# A helical minibinder against DsbC from Terriglobus

The surface covered by the binder consisted mostly of loops, where proline, methionine, leucine and aromatic side chains lay beside exposed backbone groups. It belonged to the disulphide bond corrector protein DsbC from Terriglobus, or possibly to one domain of it.

Target sequence: MRKVLAALAVLLISTAGATAQRPGSVQWSASVKPSAHAGEYVVELHADVESGWHVYSAKQAPGGPLPLVIRVEQGAPFSLDGAITGSNPIQHHDASFNLDTEYFTGTFLLDVPVKSTTQGPGDVPLAVRFQMCSDTTCMPPRTIHLVAKVNAS

Starting binder, 67 residues: SQNEELLEMLIKMYKAFIKKIQNRLANGDYKSEEEKEFLEKILKEWIAMLEEVKKELKEEREAEAKQ

Computed backbone of the complex, before any changes:
């Protein structure tokens, strides 16, 4: 009876269905880097962009793809504390828009400096609005919501 | 208002993205039935996003008219 527990690697079924396996996917996650000072933190956003697709950076000319926007959501004692840095985007002239664009492919990281108004631990709620395209197709802009946990030090 | 102008620009941009997809579907510009179905799906998503921005613009105009 128990030797068919390997058939309960039904994990394959759940994983096959979970991603939807559709073009234009990106996987986001967030973590908190160690900090030397209480109340000052860096949230590291990690993104995995599907092959053949790219996610536009925060610097985009008007009239083309929408820029990446990262916000600390209201309702928690955290706020942005400086410029967002991280991976270097690729520069590309987009003939369809007749614009210079900047975008990320593959895996990239963004460092989001935040500060706590209470200097204590807690959850940092983030909203990330992004747009992605392939060479032929653009997805609608999307907003995802992430939580980065700041632990007591 | 500045917010109203932003929403108007978004509507114009979304309509342009939608038109590109509509043209591809109309011209059979896809490599497979899977790609056609994908384009049809994202077109529905784009149209829904456009309608949401139009609703926001209407609400913004109504709020300004009451000032």
């Amino acid at each position: 009876m128990r030797k068919v527990l390997a058939a309960l690697a039904v994990l394959l079924i759940s994983t096959a269905g979970a991603t939807a396996q559709r073009p234009g996917s990106v996987q986001w996650s967030a973590s908190v880097k160690p900090s030397a000072h209480a109340g000052e933190y860096v949230v590291e956003l990690h993104a995995d962009v599907e092959s053949g697709w790219h996610v536009y950076s925060a610097k985009q000319a008007p009239g083309g793809p929408l820029p990446l926007v990262i916000r600390v959501e209201q309702g928690a004692p955290f706020s942005l504390d400086g410029a967002i840095t991280g991976s270097n985007p690729i520069q590309h002239h987009d003939a369809s828009f007749n614009l210079d664009t900047e975008y990320f492919t593959g895996t990239f990281l963004l460092d989001v400096p935040v500060k706590s108004t209470t200097q204590g631990p807690g959850d940092v709620p983030l909203a990330v609005r992004f747009q992605m395209c392939s060479d032929t197709t653009c997805m609608p802009p999307r907003t995802i919501h992430l939580v980065a946990k700041v632990n007591a030090s | 208002s500045q917010n109203e102008e932003l929403l108007e620009m978004l509507i114009k941009m979304y309509k342009a993205f939608i038109k590109k997809i509509q043209n591809r579907l109309a011209n059979g510009d896809y490599k497979s039935e899977e790609e056609k179905e994908f384009l049809e799906k994202i077109l529905k998503e784009w149209i829904a996003m456009l309608e949401e921005v139009k609703k926001e613009l209407k609400e913004e105009r109504e709020a300004e008219a009451k000032q």

In the starting model, two binder helices lay against the target's loop from Thr136 to Pro141, and the first also reached the target's Leu66 and Phe97. All structures and outcomes here were computed, and none of these binders was made or assayed. Each candidate was derived from the incumbent, the best design so far, and compared with it. Mutations were always in the binder, and the residues they touched were the target's.

## The second helix and the Met139 loop

The first candidate had methionine in place of Ile42, which rested against the target's Met139. It was predicted to bind far worse, and no reliable pose emerged. A longer, more flexible chain may have fitted this spot less well than compact, branched isoleucine.

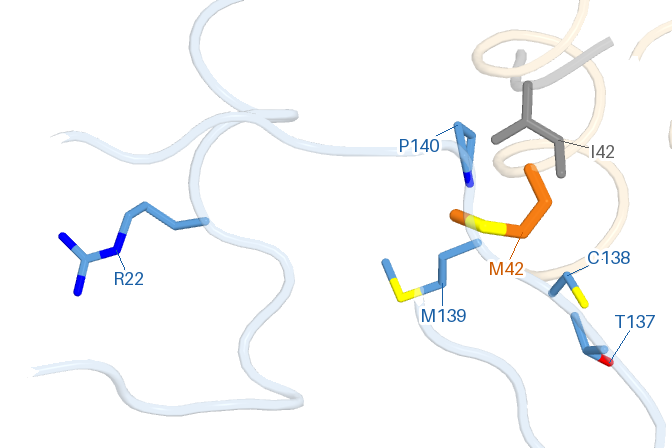
Methionine in place of Ile42 near the target's Thr137, Met139 and Pro140, with the old side chain gray, the new one orange and target residues blue. Throughout, dashed lines are the polar contacts of just the one model drawn; the description keeps to bonds found in a majority of the models.

Threonine in place of Ile42 was then paired with methionine in place of Phe38, whose ring lay against Pro23, Trp53, Thr137 and Met139. The pair was predicted to weaken binding greatly. Thr42 still met Met139 and the binder's Glu45 gained Pro140, but Met38 retained only Thr137. Losing the broad ring probably mattered, although the more polar threonine may have contributed.

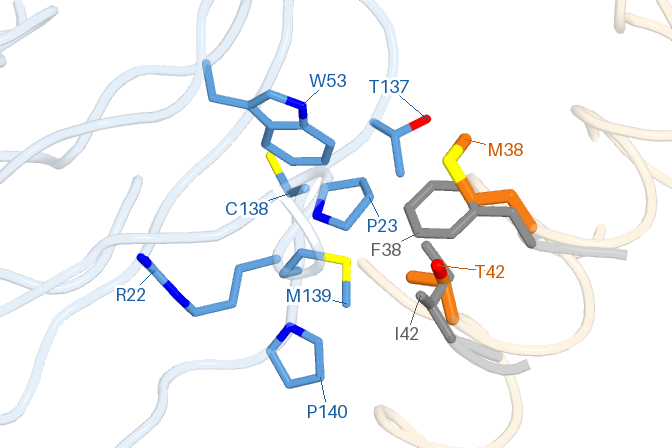
Methionine in place of Phe38 and threonine in place of Ile42, with the target's Pro23, Trp53, Thr137 and Met139.

Another candidate combined arginine in place of Lys20, lysine in place of Phe38, leucine in place of Glu45 and phenylalanine in place of Trp46. Lys20 had grazed Ser96 and Phe97, and Glu45 had formed a salt bridge with Arg142. Trp46 had covered Cys138 through Pro141 and hydrogen-bonded to the Cys138 backbone. This was a much poorer predicted binder, with no dependable pose. Phenylalanine lacks the indole NH, and lysine brought charge to a largely nonpolar patch, but the individual costs could not be separated.

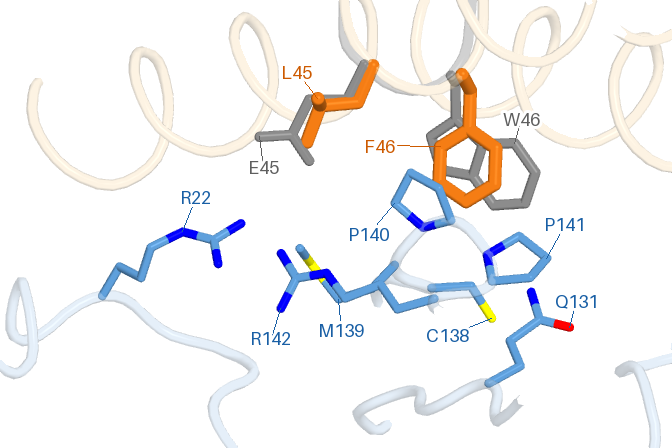
Phenylalanine in place of Trp46 and leucine in place of Glu45, laid onto the earlier pose beside the target's Cys138 to Arg142.

## Both helices along the Cys138 backbone

Tyrosine in place of Ile21, a first-helix residue with no consistent contact, came with alanine in place of Met49, which lay on Pro141. Together they were predicted to strengthen binding, and this candidate became the incumbent. Tyr21 leaned on Thr137 and hydrogen-bonded to the Cys138 backbone, while Ala49 met Pro140. The pose shifted, separating the binder's Met13 from Gly63 and Leu66 and breaking the bond from its Arg24 to Thr137. Tyrosine's reach and hydroxyl offered a plausible explanation, though the smaller alanine may also have helped.

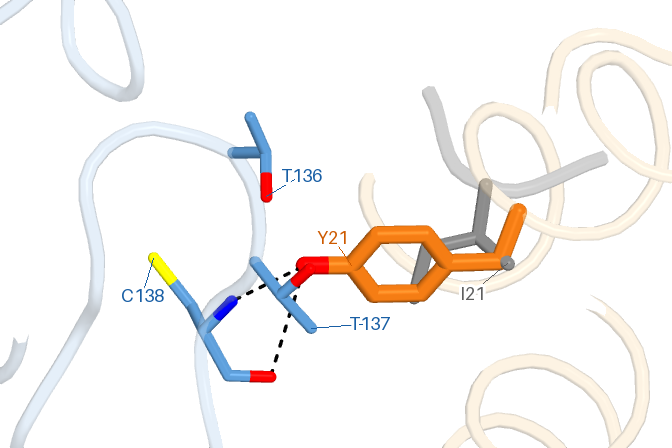
Tyrosine in place of Ile21, with the target's Thr136, Thr137 and Cys138.

Next came isoleucine in place of the loop-covering Trp46, along with tyrosine in place of Ser32, which sat in a binder loop without steady contact. The predicted effect was strongly deleterious. Tyr32 found no partner, and Ile46 touched only Pro140. The binder's Tyr14 gained Pro140 and Arg24 regained Thr137, but these apparently could not replace the indole's surface and hydrogen bond.

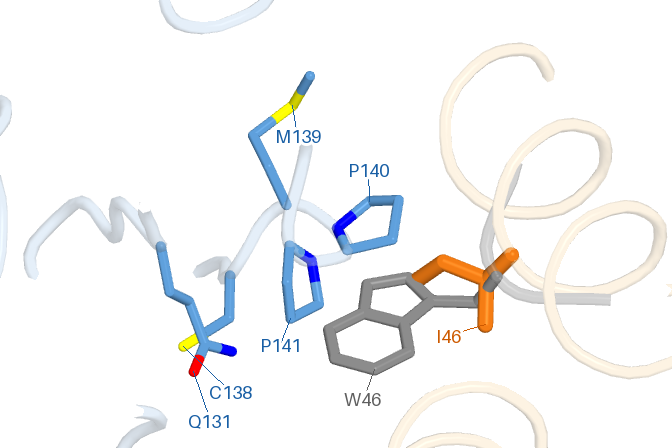
Isoleucine in place of Trp46, with the target's Gln131 and Cys138 to Pro141.

## The Leu66 patch and the margins

Phenylalanine in place of Leu6 altered a first-helix position that had no regular target contact. The resulting design was a better predicted binder and took over as incumbent. Phe6 only brushed Leu66 and Arg129. Its larger ring may have extended the nonpolar interface, though such light contact explained the gain only in part.

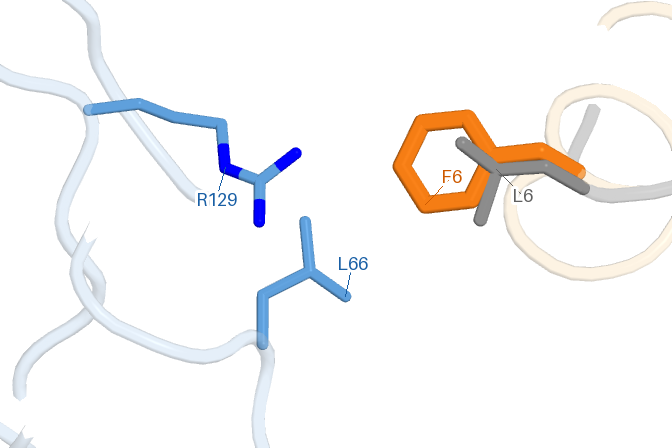
Phenylalanine in place of Leu6, with the target's Leu66 and Arg129.

Glutamate in place of Lys41, which just reached Pro23, was combined with glutamate in place of Lys55, which had no lasting contact. These second-helix charge reversals were predicted to be neutral and were not kept. Glu41 skimmed Arg22 and Pro23 without forming a salt bridge, and Glu55 stayed clear of the target, suggesting that both were too peripheral to matter much.

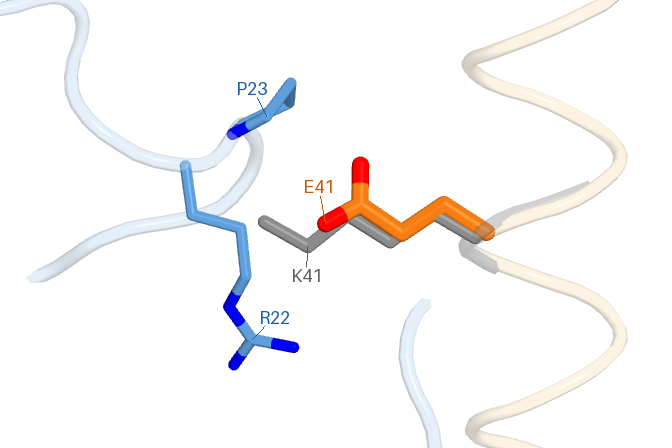
Glutamate in place of Lys41, with the target's Arg22 and Pro23.

One candidate joined tyrosine in place of Leu10, a neighbor of the target's Leu66, with methionine in place of Trp46 over the loop. Predicted binding was far worse. In a shifted pose, Tyr10 touched Leu66, Arg129 and Pro141 and hydrogen-bonded to Arg129, while the binder's Phe38 regained Met139. Met46 covered Cys138 to Pro140 but lacked the backbone hydrogen bond, and the binder's Ile42 lost Thr137 and its Ala49 lost Pro140. The missing indole may have outweighed the new contacts, or tyrosine may have displaced the helix.

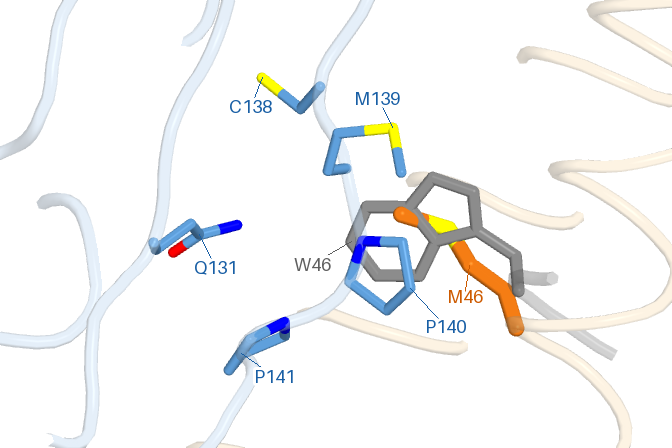
Methionine in place of Trp46, with the target's Gln131 and Cys138 to Pro141.

Glutamate in place of Gln2 changed the start of the first helix, away from the interface. Predicted binding was essentially unchanged, and the incumbent stayed. Glu2 likewise had no partner on the target.

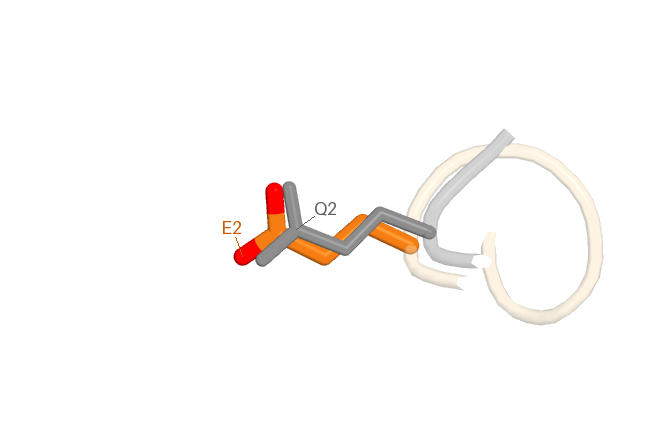
Glutamate in place of Gln2, with no target residue near enough to be drawn.

## The side chains flanking Cys138

Aspartate in place of Glu45, which now lay along Met139 and Pro140, accompanied serine in place of the adjacent Trp46. The candidate was predicted to bind much worse and had no well-defined pose. Shortening both side chains probably left too little surface to cover the loop.

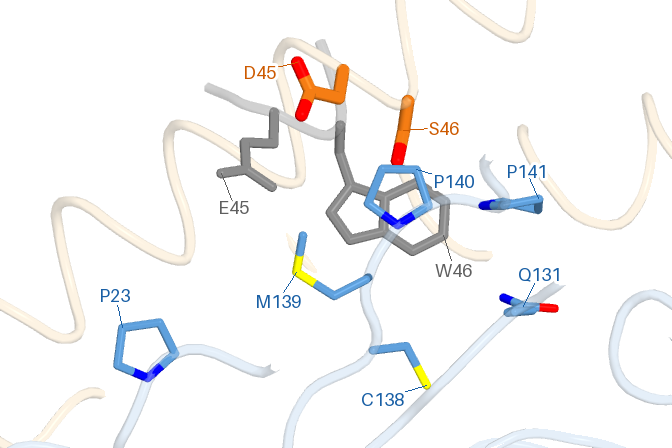
Serine in place of Trp46 and aspartate in place of Glu45, with the target's Pro23 and Cys138 to Pro141.

A broader set of mutations put leucine in place of Phe6, leucine in place of Tyr21, tyrosine in place of Phe38 and tyrosine in place of Trp46. The old rings had respectively brushed Leu66 and Arg129, met Thr137 and Cys138, lain on Pro23, Trp53 and Thr137, and spanned Cys138 to Pro141. The set was predicted to weaken binding sharply, and the pose became uncertain. Leucine could not supply the hydrogen bond of Tyr21, and tyrosine may not have reproduced that of Trp46, but no single mutation could be blamed.

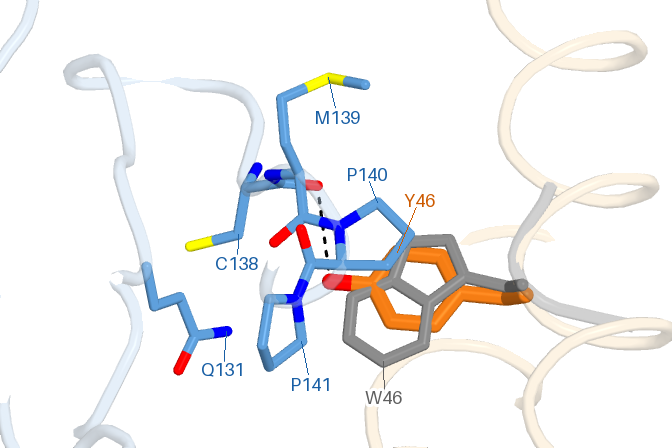
Tyrosine in place of Trp46, with the target's Gln131 and Cys138 to Pro141.

Isoleucine in place of Tyr21, the partner of Thr137 and Cys138, restored the original residue alongside aspartate in place of Glu45, the partner of Met139 and Pro140. This design was a poorer predicted binder. Ile21 made no steady contact and Asp45 kept only Pro140. As the pose moved, the binder's Ala49 left Pro140 and its Lys41 approached the like-charged Arg22. The result fitted a useful role for Tyr21 without isolating it.

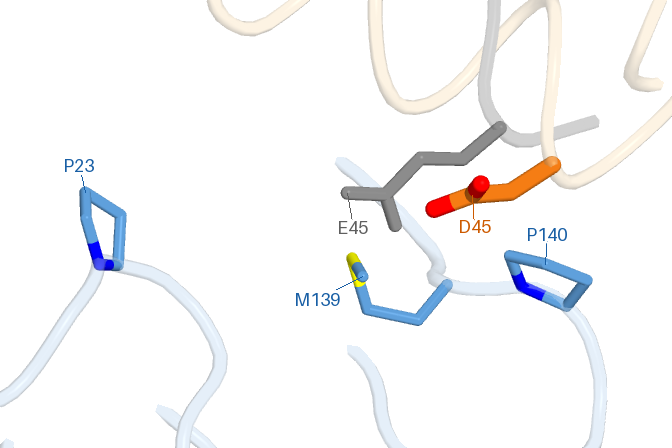
Aspartate in place of Glu45, with the target's Pro23, Met139 and Pro140.

Leucine in place of Phe17 exchanged the first-helix ring that rested on Phe97 and Cys138. This single mutation was predicted to be severely deleterious. Leu17 held no contact, the pose shifted, and the binder's Arg24 lost its hydrogen bond to the Thr136 backbone. Hydrophobicity alone seemed insufficient where a large, flat ring had bridged two target loops.

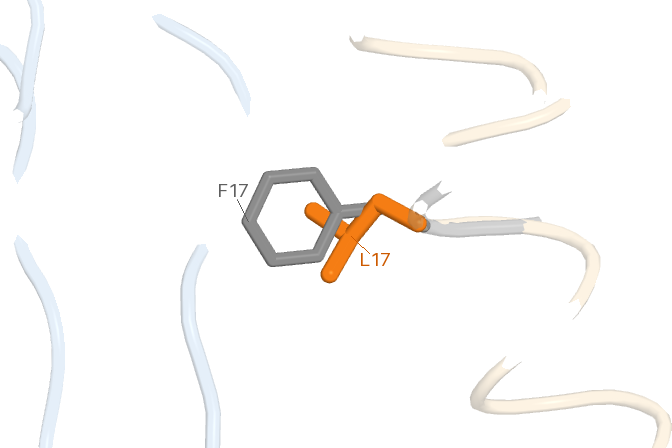
Leucine in place of Phe17, with the old binder laid onto the new pose and no target residue near enough to be drawn.

Histidine in place of that same Phe17 was tried with leucine in place of Phe6, glutamate in place of Met9 and glutamate in place of Tyr14. Phe6 and Met9 had lightly touched the Leu66 patch, and Tyr14 had lain on Pro141. The combination was a far poorer predicted binder. Leu6 and Glu9 made no stable contact, Glu14 only grazed Pro141, and His17 only grazed Cys138. The binder's Met13 picked up Pro141, but its Leu10 lost Leu66. The helix face had probably become too polar and too thinly packed.

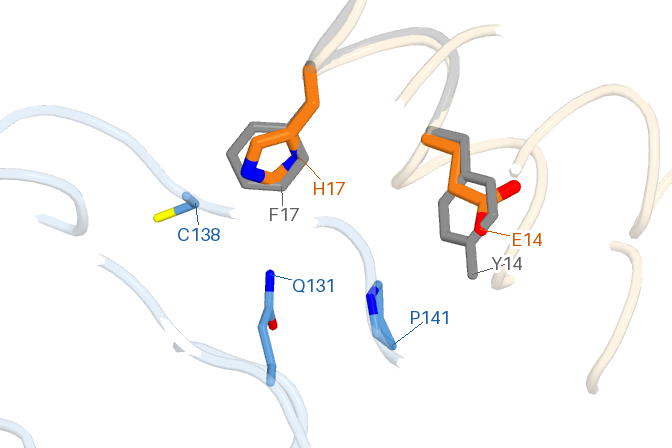
Histidine in place of Phe17 and glutamate in place of Tyr14, with the old binder laid onto the new pose beside the target's Gln131, Cys138 and Pro141.

## The inner and outer faces of the helices

The second helix received histidine in place of Glu35, arginine in place of Phe38, proline in place of Glu45 and lysine in place of Trp46. Glu35 had no steady partner, whereas the others covered Pro23, Trp53 and the loop from Thr137 to Pro141. Binding was predicted to be much weaker, with no trustworthy pose. Charged chains had replaced aromatic rings on a nonpolar surface, and proline may also have distorted the helix.

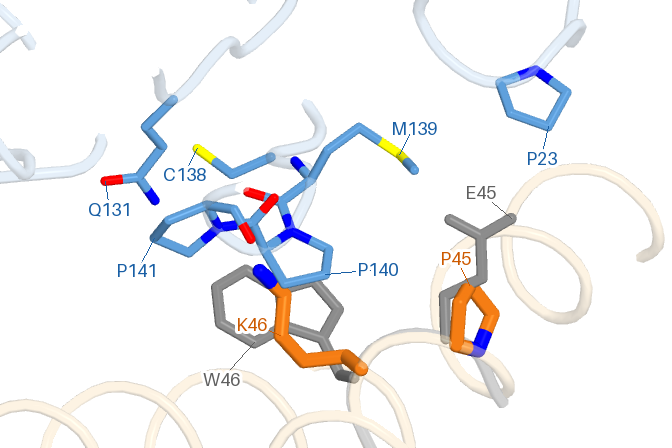
Lysine in place of Trp46 and proline in place of Glu45, laid onto the earlier pose beside the target's Pro23 and Cys138 to Pro141.

Valine in place of Ile42, which by now touched Pro23, Thr137 and Met139, came with leucine in place of Glu8, threonine in place of Val53 and glutamate in place of Lys55, all at positions without steady contact. The candidate was predicted to bind better and became the incumbent. Val42 kept Thr137 and Met139, and the other new residues stayed off the target. Valine preserved a compact, branched, nonpolar shape, but the contacts did not explain the gain or show which mutation supplied it.

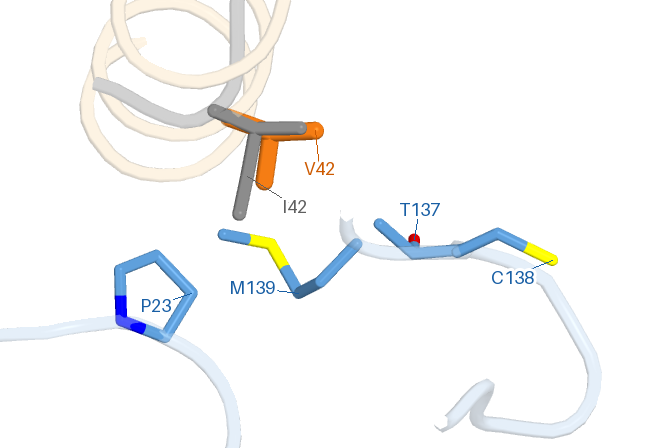
Valine in place of Ile42, with the target's Pro23, Thr137, Cys138 and Met139.

## The interface as a whole

That design was the best overall, a far better predicted binder than the start, with a confidently modelled interface. It carried Phe6, Leu8, Tyr21, Val42, Ala49, Thr53 and Glu55, and its Phe6 now sat fully against Leu66 and Arg129.

Final binder: SQNEEFLLMLIKMYKAFIKKYQNRLANGDYKSEEEKEFLEKVLKEWIAALEETKEELKEEREAEAKQ

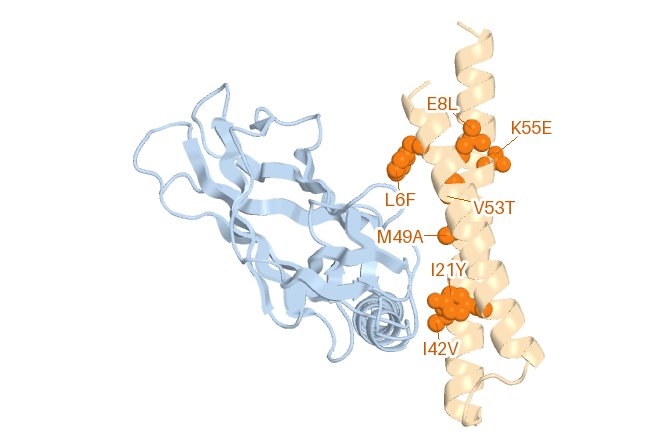
The final complex, with the target pale blue, the binder pale orange and side chains differing from the start shown as orange spheres.

The predictions favored a binder that enclosed the target's Thr136 to Pro141 loop with aromatic rings and hydrogen-bonded to its backbone. In the binder, Tyr21 and Trp46 both bonded to Cys138, and Arg24 to Thr136. Phe17 bridged Phe97 and Cys138, Phe38 covered Pro23, Trp53 and Thr137, and Tyr14 lay on Pro141. Phe6 and Leu10 extended the nonpolar face to Leu66, while Glu45 and the small Ala49 lay against Pro140.

Single mutations gave the clearest guidance: phenylalanine over leucine at binder positions 6 and 17, and isoleucine over methionine at 42, where valine also served. Every candidate lacking Trp46 or Phe38 was predicted to bind far worse, although each carried other mutations too. The charge changes tried at positions 2, 41 and 55 made little difference. What the predictions disfavored was shrinking the central rings or replacing them with polar or charged side chains.